# A helical minibinder against 6-carboxy-5,6,7,8-tetrahydropterin synthase

The surface this binder covers takes in a strand edge, a helix bearing charged and polar side chains, neighbouring loops, and a C-terminal tail rich in proline and phenylalanine. It belongs to 6-carboxy-5,6,7,8-tetrahydropterin synthase from a Planctomycetota bacterium. The binder has 67 residues in three helices.

Target sequence: MDTFHERFSNLLDKQYFNFAAAHFLIFADGTREPLHGHNYRAELEIEGEDLDRAGLVADFIQVKPLFKRACDALDHKVLLPTHCAALRVAREGGSVTARWRDERFSFPEADVVLLELENTSSELLARHLCDETLTLLQQALPRLQLRRIAVSLSESPGQSARCERVRLSESDRPHLSTLAVPFTPRTFS

Starting binder: GLEEVREALRAAREVSLGTADPGDVDAYVEFRKAAREVILDPDDEEVRRAADEAYEEFRREARRVLR

This is the structural model for those sequences.
């Protein structure tokens, strides 16, 4: 027996969900493109498990500032990935340096944002915004039950990259009591 | 070294994103801050100690929730 399932979502696409940032990609063959920048535009979509008592997925007044904060954190910054094997990032005095082969960049520390990413592609930046916004929502709205959160990020008109996180159904999730943090204690010392 | 810090960050993020407990999220955020300092200054002993402490706190919080 087939049935239609009702879903409710909010799309937040205000013009102020934007940031200007500088970056470069390191390609799969290990080559680097020149440093350059984009004026990024972002959109947030959230889907709740249920509507609240007022029939809302979430209160836009509370969600908009959180997504804007995630975008603003990247604005007027140089974006550097901490998880790119070909790029060594370090502090040197009051600066952050990034080394690729025999080349070196150096920026004032306040001009840099370090991201837990393997690269700074629009796809991975969308993942960052998705994850950061979810983190902010979990902190500010801990009772909000999301089924899906998605970010679309455009570096130029006419194309965008999208990342989404979808909560697995109960039958598809591993038992939480069996999950372990995979880290071993030998590493930081 | 640094690769293990990166792996711990990746794993901690996934655990944090899957939780309903604000305490886990707060502990992840503090671990993330400390781990970024290790990436920037890997030879600084105080920085490493702070990250070890933040990671152990995160693990403690995550074990409560994952039970």
């Amino acid at each position: 027996m087939d049935t239609f399932h009702e879903r409710f979502s909010n799309l937040l696409d205000k013009q102020y969900f934007n940031f200007a940032a500088a970056h470069f990609l390191i390609f799969a063959d290990g080559t680097r493109e020149p440093l350059h920048g984009h004026n990024y535009r972002a959109e947030l979509e959230i889907e709740g498990e249920d509507l609240d008592r007022a029939g809302l997925v979430a209160d836009f007044i509370q969600v908009k500032p959180l997504f804007k904060r995630a975008c603003d954190a990247l604005d007027h910054k140089v974006l550097l990935p901490t998880h790119c094997a070909a790029l060594r990032v370090a502090r040197e005095g009051g600066s952050v340096t990034a080394r690729w082969r025999d080349e070196r960049f150096s920026f004032p520390e306040a001009d840099v944002v370090l991201l837990e990413l393997e690269n700074t592609s629009s796809e991975l930046l969308a993942r960052h915004l998705c994850d950061e916004t979810l983190t902010l929502l979990q902190q500010a709205l801990p009772r909000l039950q999301l089924r899906r959160i998605a970010v679309s990020l455009s570096e130029s008109p006419g194309q965008s990259a999208r990342c989404e996180r979808v909560r697995l159904s109960e039958s598809d999730r591993p038992h939480l009591s069996t999950l372990a943090v995979p880290f071993t204690p030998r590493t930081f010392s | 070294g640094l690769e293990e810090v990166r792996e711990a960050l990746r794993a901690a993020r996934e655990v944090s994103l899957g939780t309903a407990d604000p305490g886990d999220v707060d502990a992840y955020v503090e671990f993330r801050k400390a781990a970024r300092e290790v990436i920037l200054d890997p030879d600084d002993e105080e920085v490493r100690r702070a990250a070890d402490e933040a990671y152990e706190e995160f693990r403690r919080e995550a074990r409560r929730v994952l039970r």

All structures here are computed, and every statement about binding is a prediction drawn from them, not a measurement.

## The strand edge and the helix face

In round 1, the binder edits D41->E and F58->L together make no appreciable difference to predicted binding. In the loop after helix 2, E41 keeps the packing and salt bridge that aspartate makes with target R91, as suits another carboxylate. Position 58, in helix 3, has no steady target contact with either side chain.

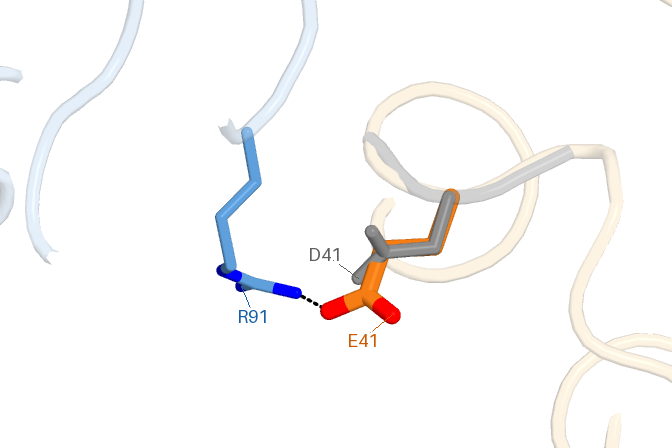
D41->E beside target R91, with the old side chain gray, the new one orange and the target blue. Dashes in these pictures mark polar contacts in a single prediction; a bond that most other predictions lack is treated as absent in the text.

Round 2 brings L17->N and L40->N: predicted binding deteriorates sharply. Beforehand, L17 in helix 1 lies against target D131, L134 and R165, while L40 in helix 2 nestles among target A90, R91, V96 and L114. The variant cannot be placed reliably. Small polar amides probably replace this leucine packing poorly, though the blame cannot be divided between the sites.

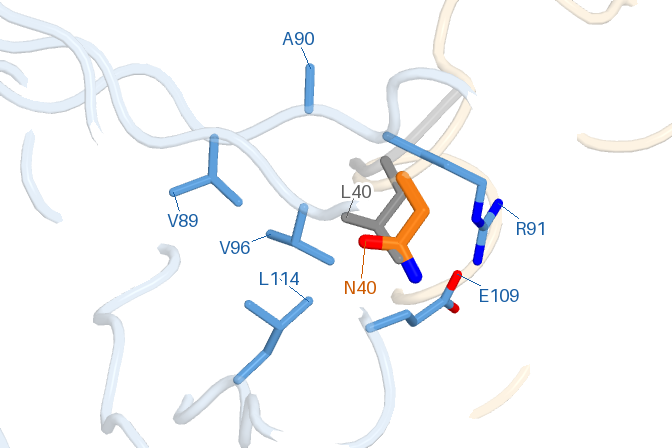
L40->N laid onto the earlier design's pose, among target A90, R91, V96 and L114.

## The target's tail

Round 3's variant, Y55->F, is modelled as equivalent to the starting binder. Without its hydroxyl, this helix 3 ring rests on target F188 instead of F183, trading one aromatic partner for another.

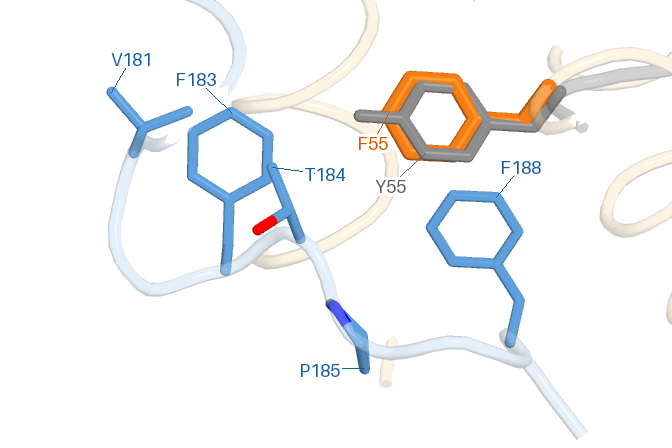
Y55->F near target F183 and F188.

If the binder acquires E4->P, as in round 4, the complex is expected to be about as stable as before. E4 only grazes target F183, T187 and F188, and proline likewise brushes P182 and F183. Proline is probably tolerated because it sits near the start of helix 1. None of these edits is retained.

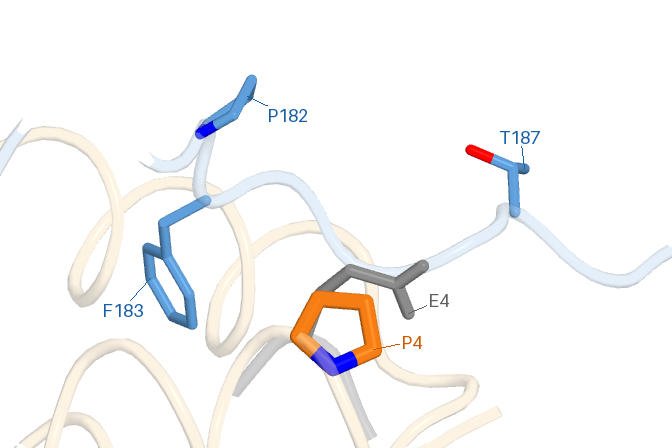
E4->P near target P182, F183 and T187.

## The helix face and its flanking loops

In round 5, D26->N is a predicted gain for binding. Both side chains hydrogen-bond from helix 2 to target Q139, so that contact alone does not explain the result. Elsewhere, binder A20 gains packing on target Q138, and binder L66 on target P174, while binder R13 and T19 each lose a hydrogen bond. Removing the charge may let the binder settle differently. N26 is carried forward.

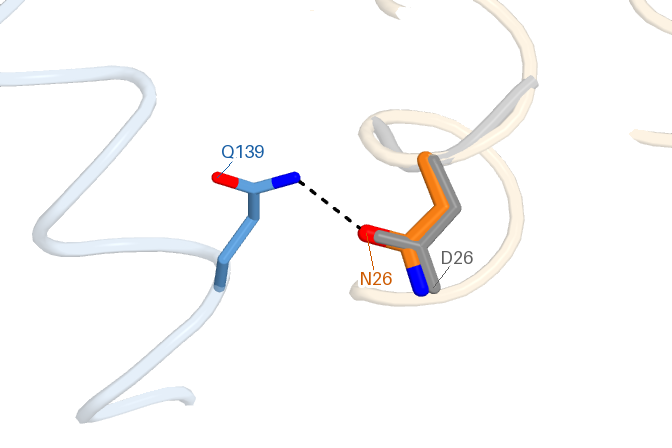
D26->N beside target Q139.

Round 6 pairs R10->L with R59->Q: predicted binding improves over the best design so far. In helix 1, position 10 exchanges a salt bridge with target E118 for packing on H83. In helix 3, R59 only skims target L179, whereas Q59 lies against F183 and hydrogen-bonds to its backbone. Binder R36 also gains bonds to target L114 and E116, although some other contacts lapse. Closer packing at either edited site could be responsible, and both edits are kept.

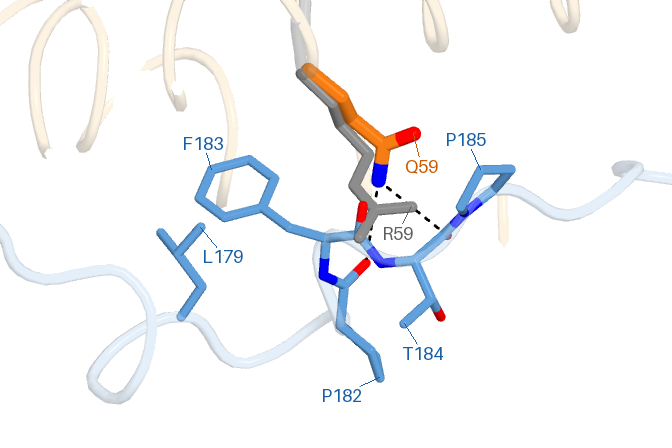
R59->Q near target L179, P182 and F183.

The L17->H variant of round 7 is predicted to match the best design so far and is set aside. Histidine preserves the packing on target D131 and L134, loses that on R165, and adds hydrogen bonds to T135 and the D131 backbone. Some polarity seems acceptable here if the side chain still covers the site.

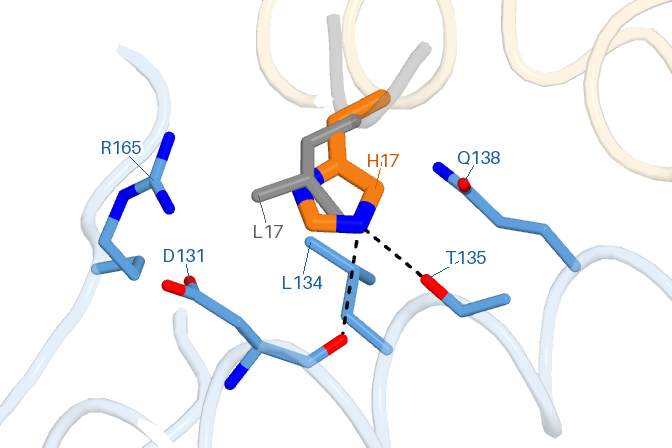
L17->H among target D131, L134, T135, Q138 and R165.

With R13->E and Q59->L in round 8, the complex is expected to be less stable. R13, in helix 1, forms a salt bridge with target D131 and a hydrogen bond to the E116 backbone. Glutamate loses both and puts a negative charge beside D131. L59 still touches target F183 but cannot bond to its backbone through the side chain. Charge repulsion is a plausible cause, but neither edit is tested alone.

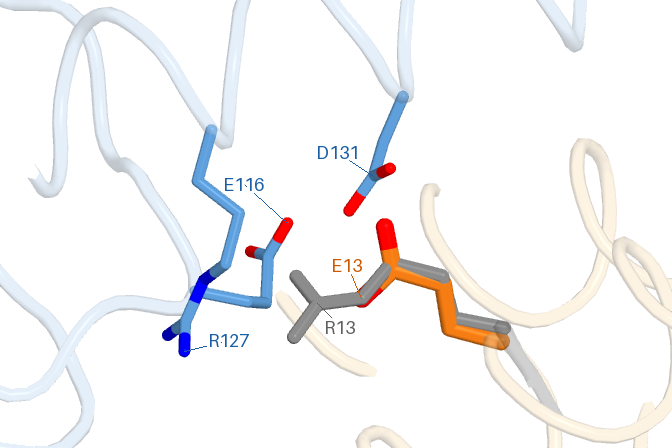
R13->E near target E116, R127 and D131.

## Around the binder's second helix

In round 9, V29->A with D41->E amounts to a predicted loss for binding. E41 again keeps the salt bridge to target R91, while alanine gives up valine's glancing contact with T135 and Q139. Nearby, binder P22 loses target P142, and binder V25 loses T135 and Q138. Since round 1 tolerates E41, suspicion falls on alanine, although the backgrounds differ.

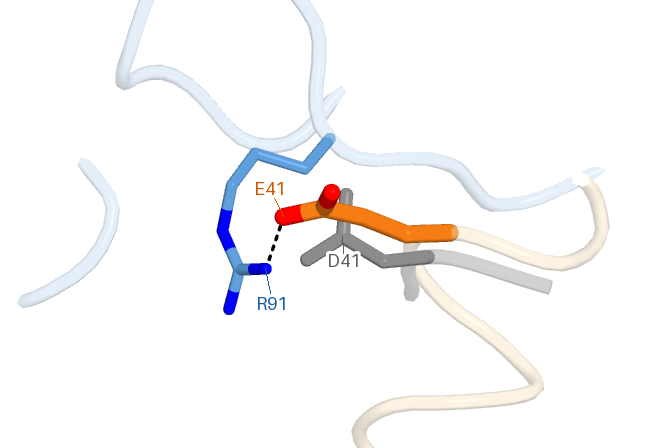
D41->E next to target R91.

Round 10 combines D41->P and R48->Y: predicted binding falls steeply, and the model finds no dependable placement. Proline removes the charge that pairs with target R91 and may distort the binder's loop. R48, in helix 3, has only a faint contact with target S189 to lose, but a bulky ring there could also contribute.

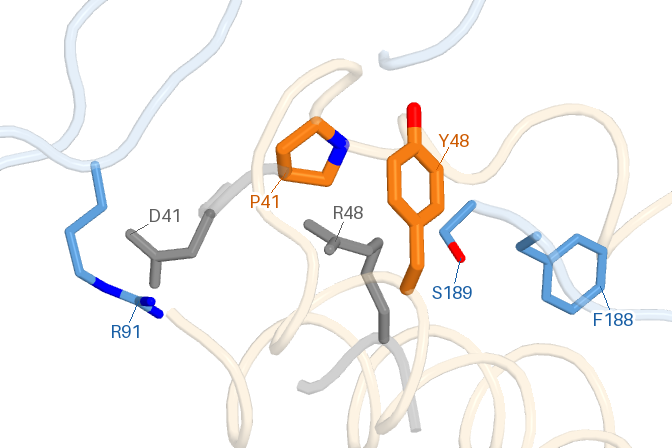
R48->Y and D41->P laid onto the earlier design's pose, near target R91, F188 and S189.

Variant R36->I, in round 11, behaves in the model much like the best design so far and is not adopted. Arginine reaches from helix 2 to form a salt bridge with target E116 and a hydrogen bond with the L114 backbone, whereas isoleucine simply leans on L114. Binder R13 picks up a salt bridge to E116, which may compensate.

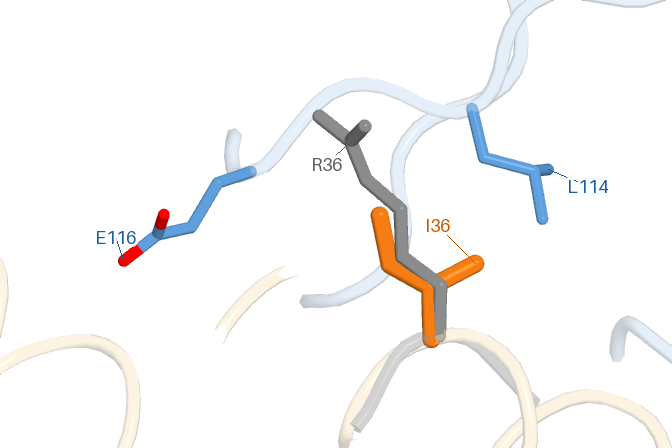
R36->I beside target L114 and E116.

## Along the binder's first and third helices

Given L9->F in round 12, the complex is predicted to lose stability. Either side chain sits against target E116 from helix 1, but with phenylalanine, binder R13 loses its packing on target D131, and binder V25 on T135. The larger ring may nudge the binder away from the target's helix.

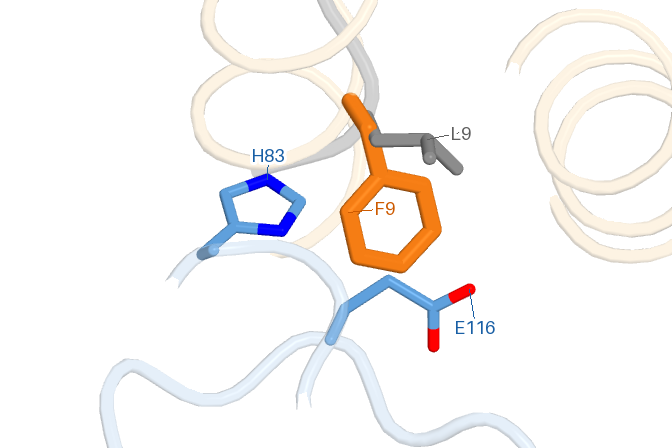
L9->F near target H83 and E116.

In round 13, G18->L with Q59->R is neutral for predicted binding. At the end of helix 1, position 18 trades a backbone hydrogen bond with target R167 for packing on L179. R59 keeps glutamine's contacts with target F183 and also reaches P185. This suggests that glutamine is not the only way to hold the tail.

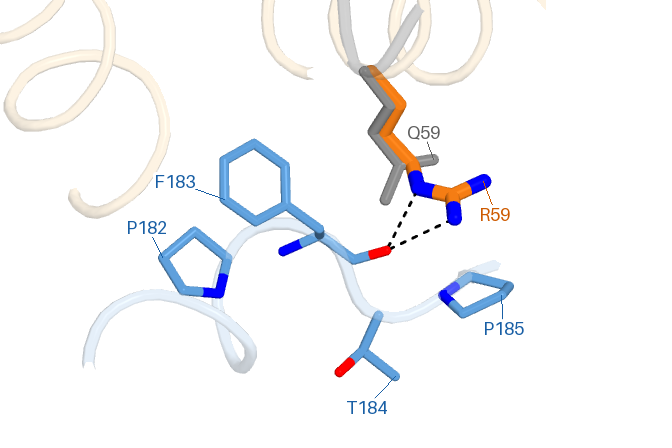
Q59->R near target F183 and P185.

Round 14 introduces A51->L: predicted binding holds steady. Alanine has no lasting target contact, while leucine extends from helix 3 to target F188, and binder D52 gains a hydrogen bond to S189. The tip of the tail may be too mobile to reward extra contact. The round 6 design remains the best so far.

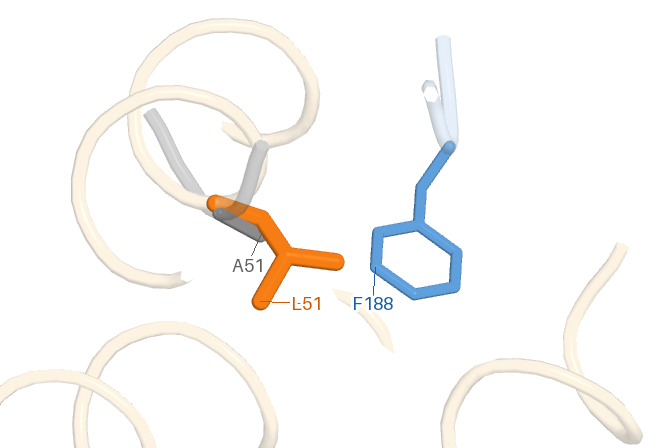
A51->L beside target F188.

## Toward the end of the target's helix

Round 15's variant, V29->Y, is modelled as an equivalent binder and is not kept. Tyrosine turns a light touch on target T135 into packing, but binder P22, V25 and N26 lose contacts with target P142, Q138 and Q139, respectively. The ring may offset these losses in a way that alanine in round 9 cannot.

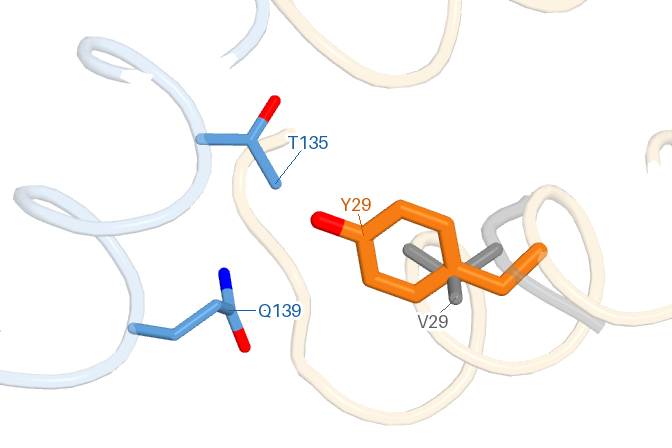
V29->Y near target T135 and Q139.

When the binder takes on L9->F and P22->E in round 16, the expected complex is less stable. E22, at the start of helix 2, rests on target P142 as proline does, and F9 still meets E116. Binder V25 again loses target T135, and binder R32 and R36 shed contacts with E116 and L114, respectively. Round 12 suggests that phenylalanine could account for the decline by itself.

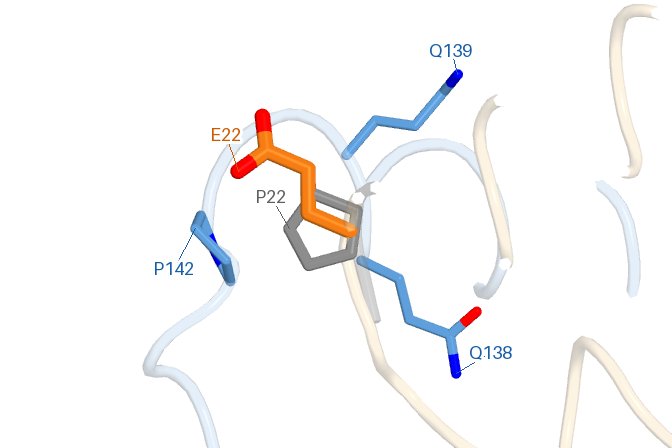
P22->E near target Q138, Q139 and P142.

## The interface as a whole

The best design overall comes from round 6 and carries R10->L, D26->N and R59->Q. It is predicted to bind better than the start, with a confidently modelled interface.

Final binder: GLEEVREALLAAREVSLGTADPGDVNAYVEFRKAAREVILDPDDEEVRRAADEAYEEFQREARRVLR

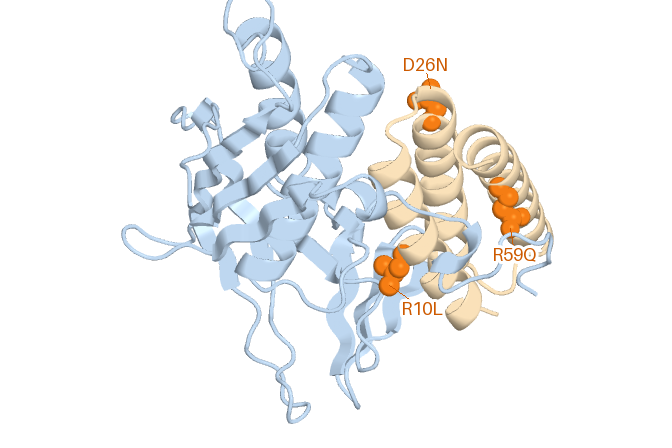
The final complex, with the target pale blue, the binder pale orange and the side chains that differ from the start as orange spheres.

The predictions favor substantial packing side chains at binder positions 17 and 40: leucine or histidine against target D131 and L134, and leucine at the strand edge. Around these, they favor arginine at 13 facing target D131, a carboxylate at 41 facing target R91, and a neutral amide at 26 beside target Q139. Leucine at 10, on target H83, and glutamine at 59, bonding to the target's F183 backbone, are favored as a pair.

They disfavor phenylalanine at binder position 9, along with the paired edits R13->E with Q59->L and V29->A with D41->E. The largest predicted penalties come from asparagine at both 17 and 40, and from proline at 41 with tyrosine at 48. Extra packing on the tip of the target's tail brings no clear predicted benefit.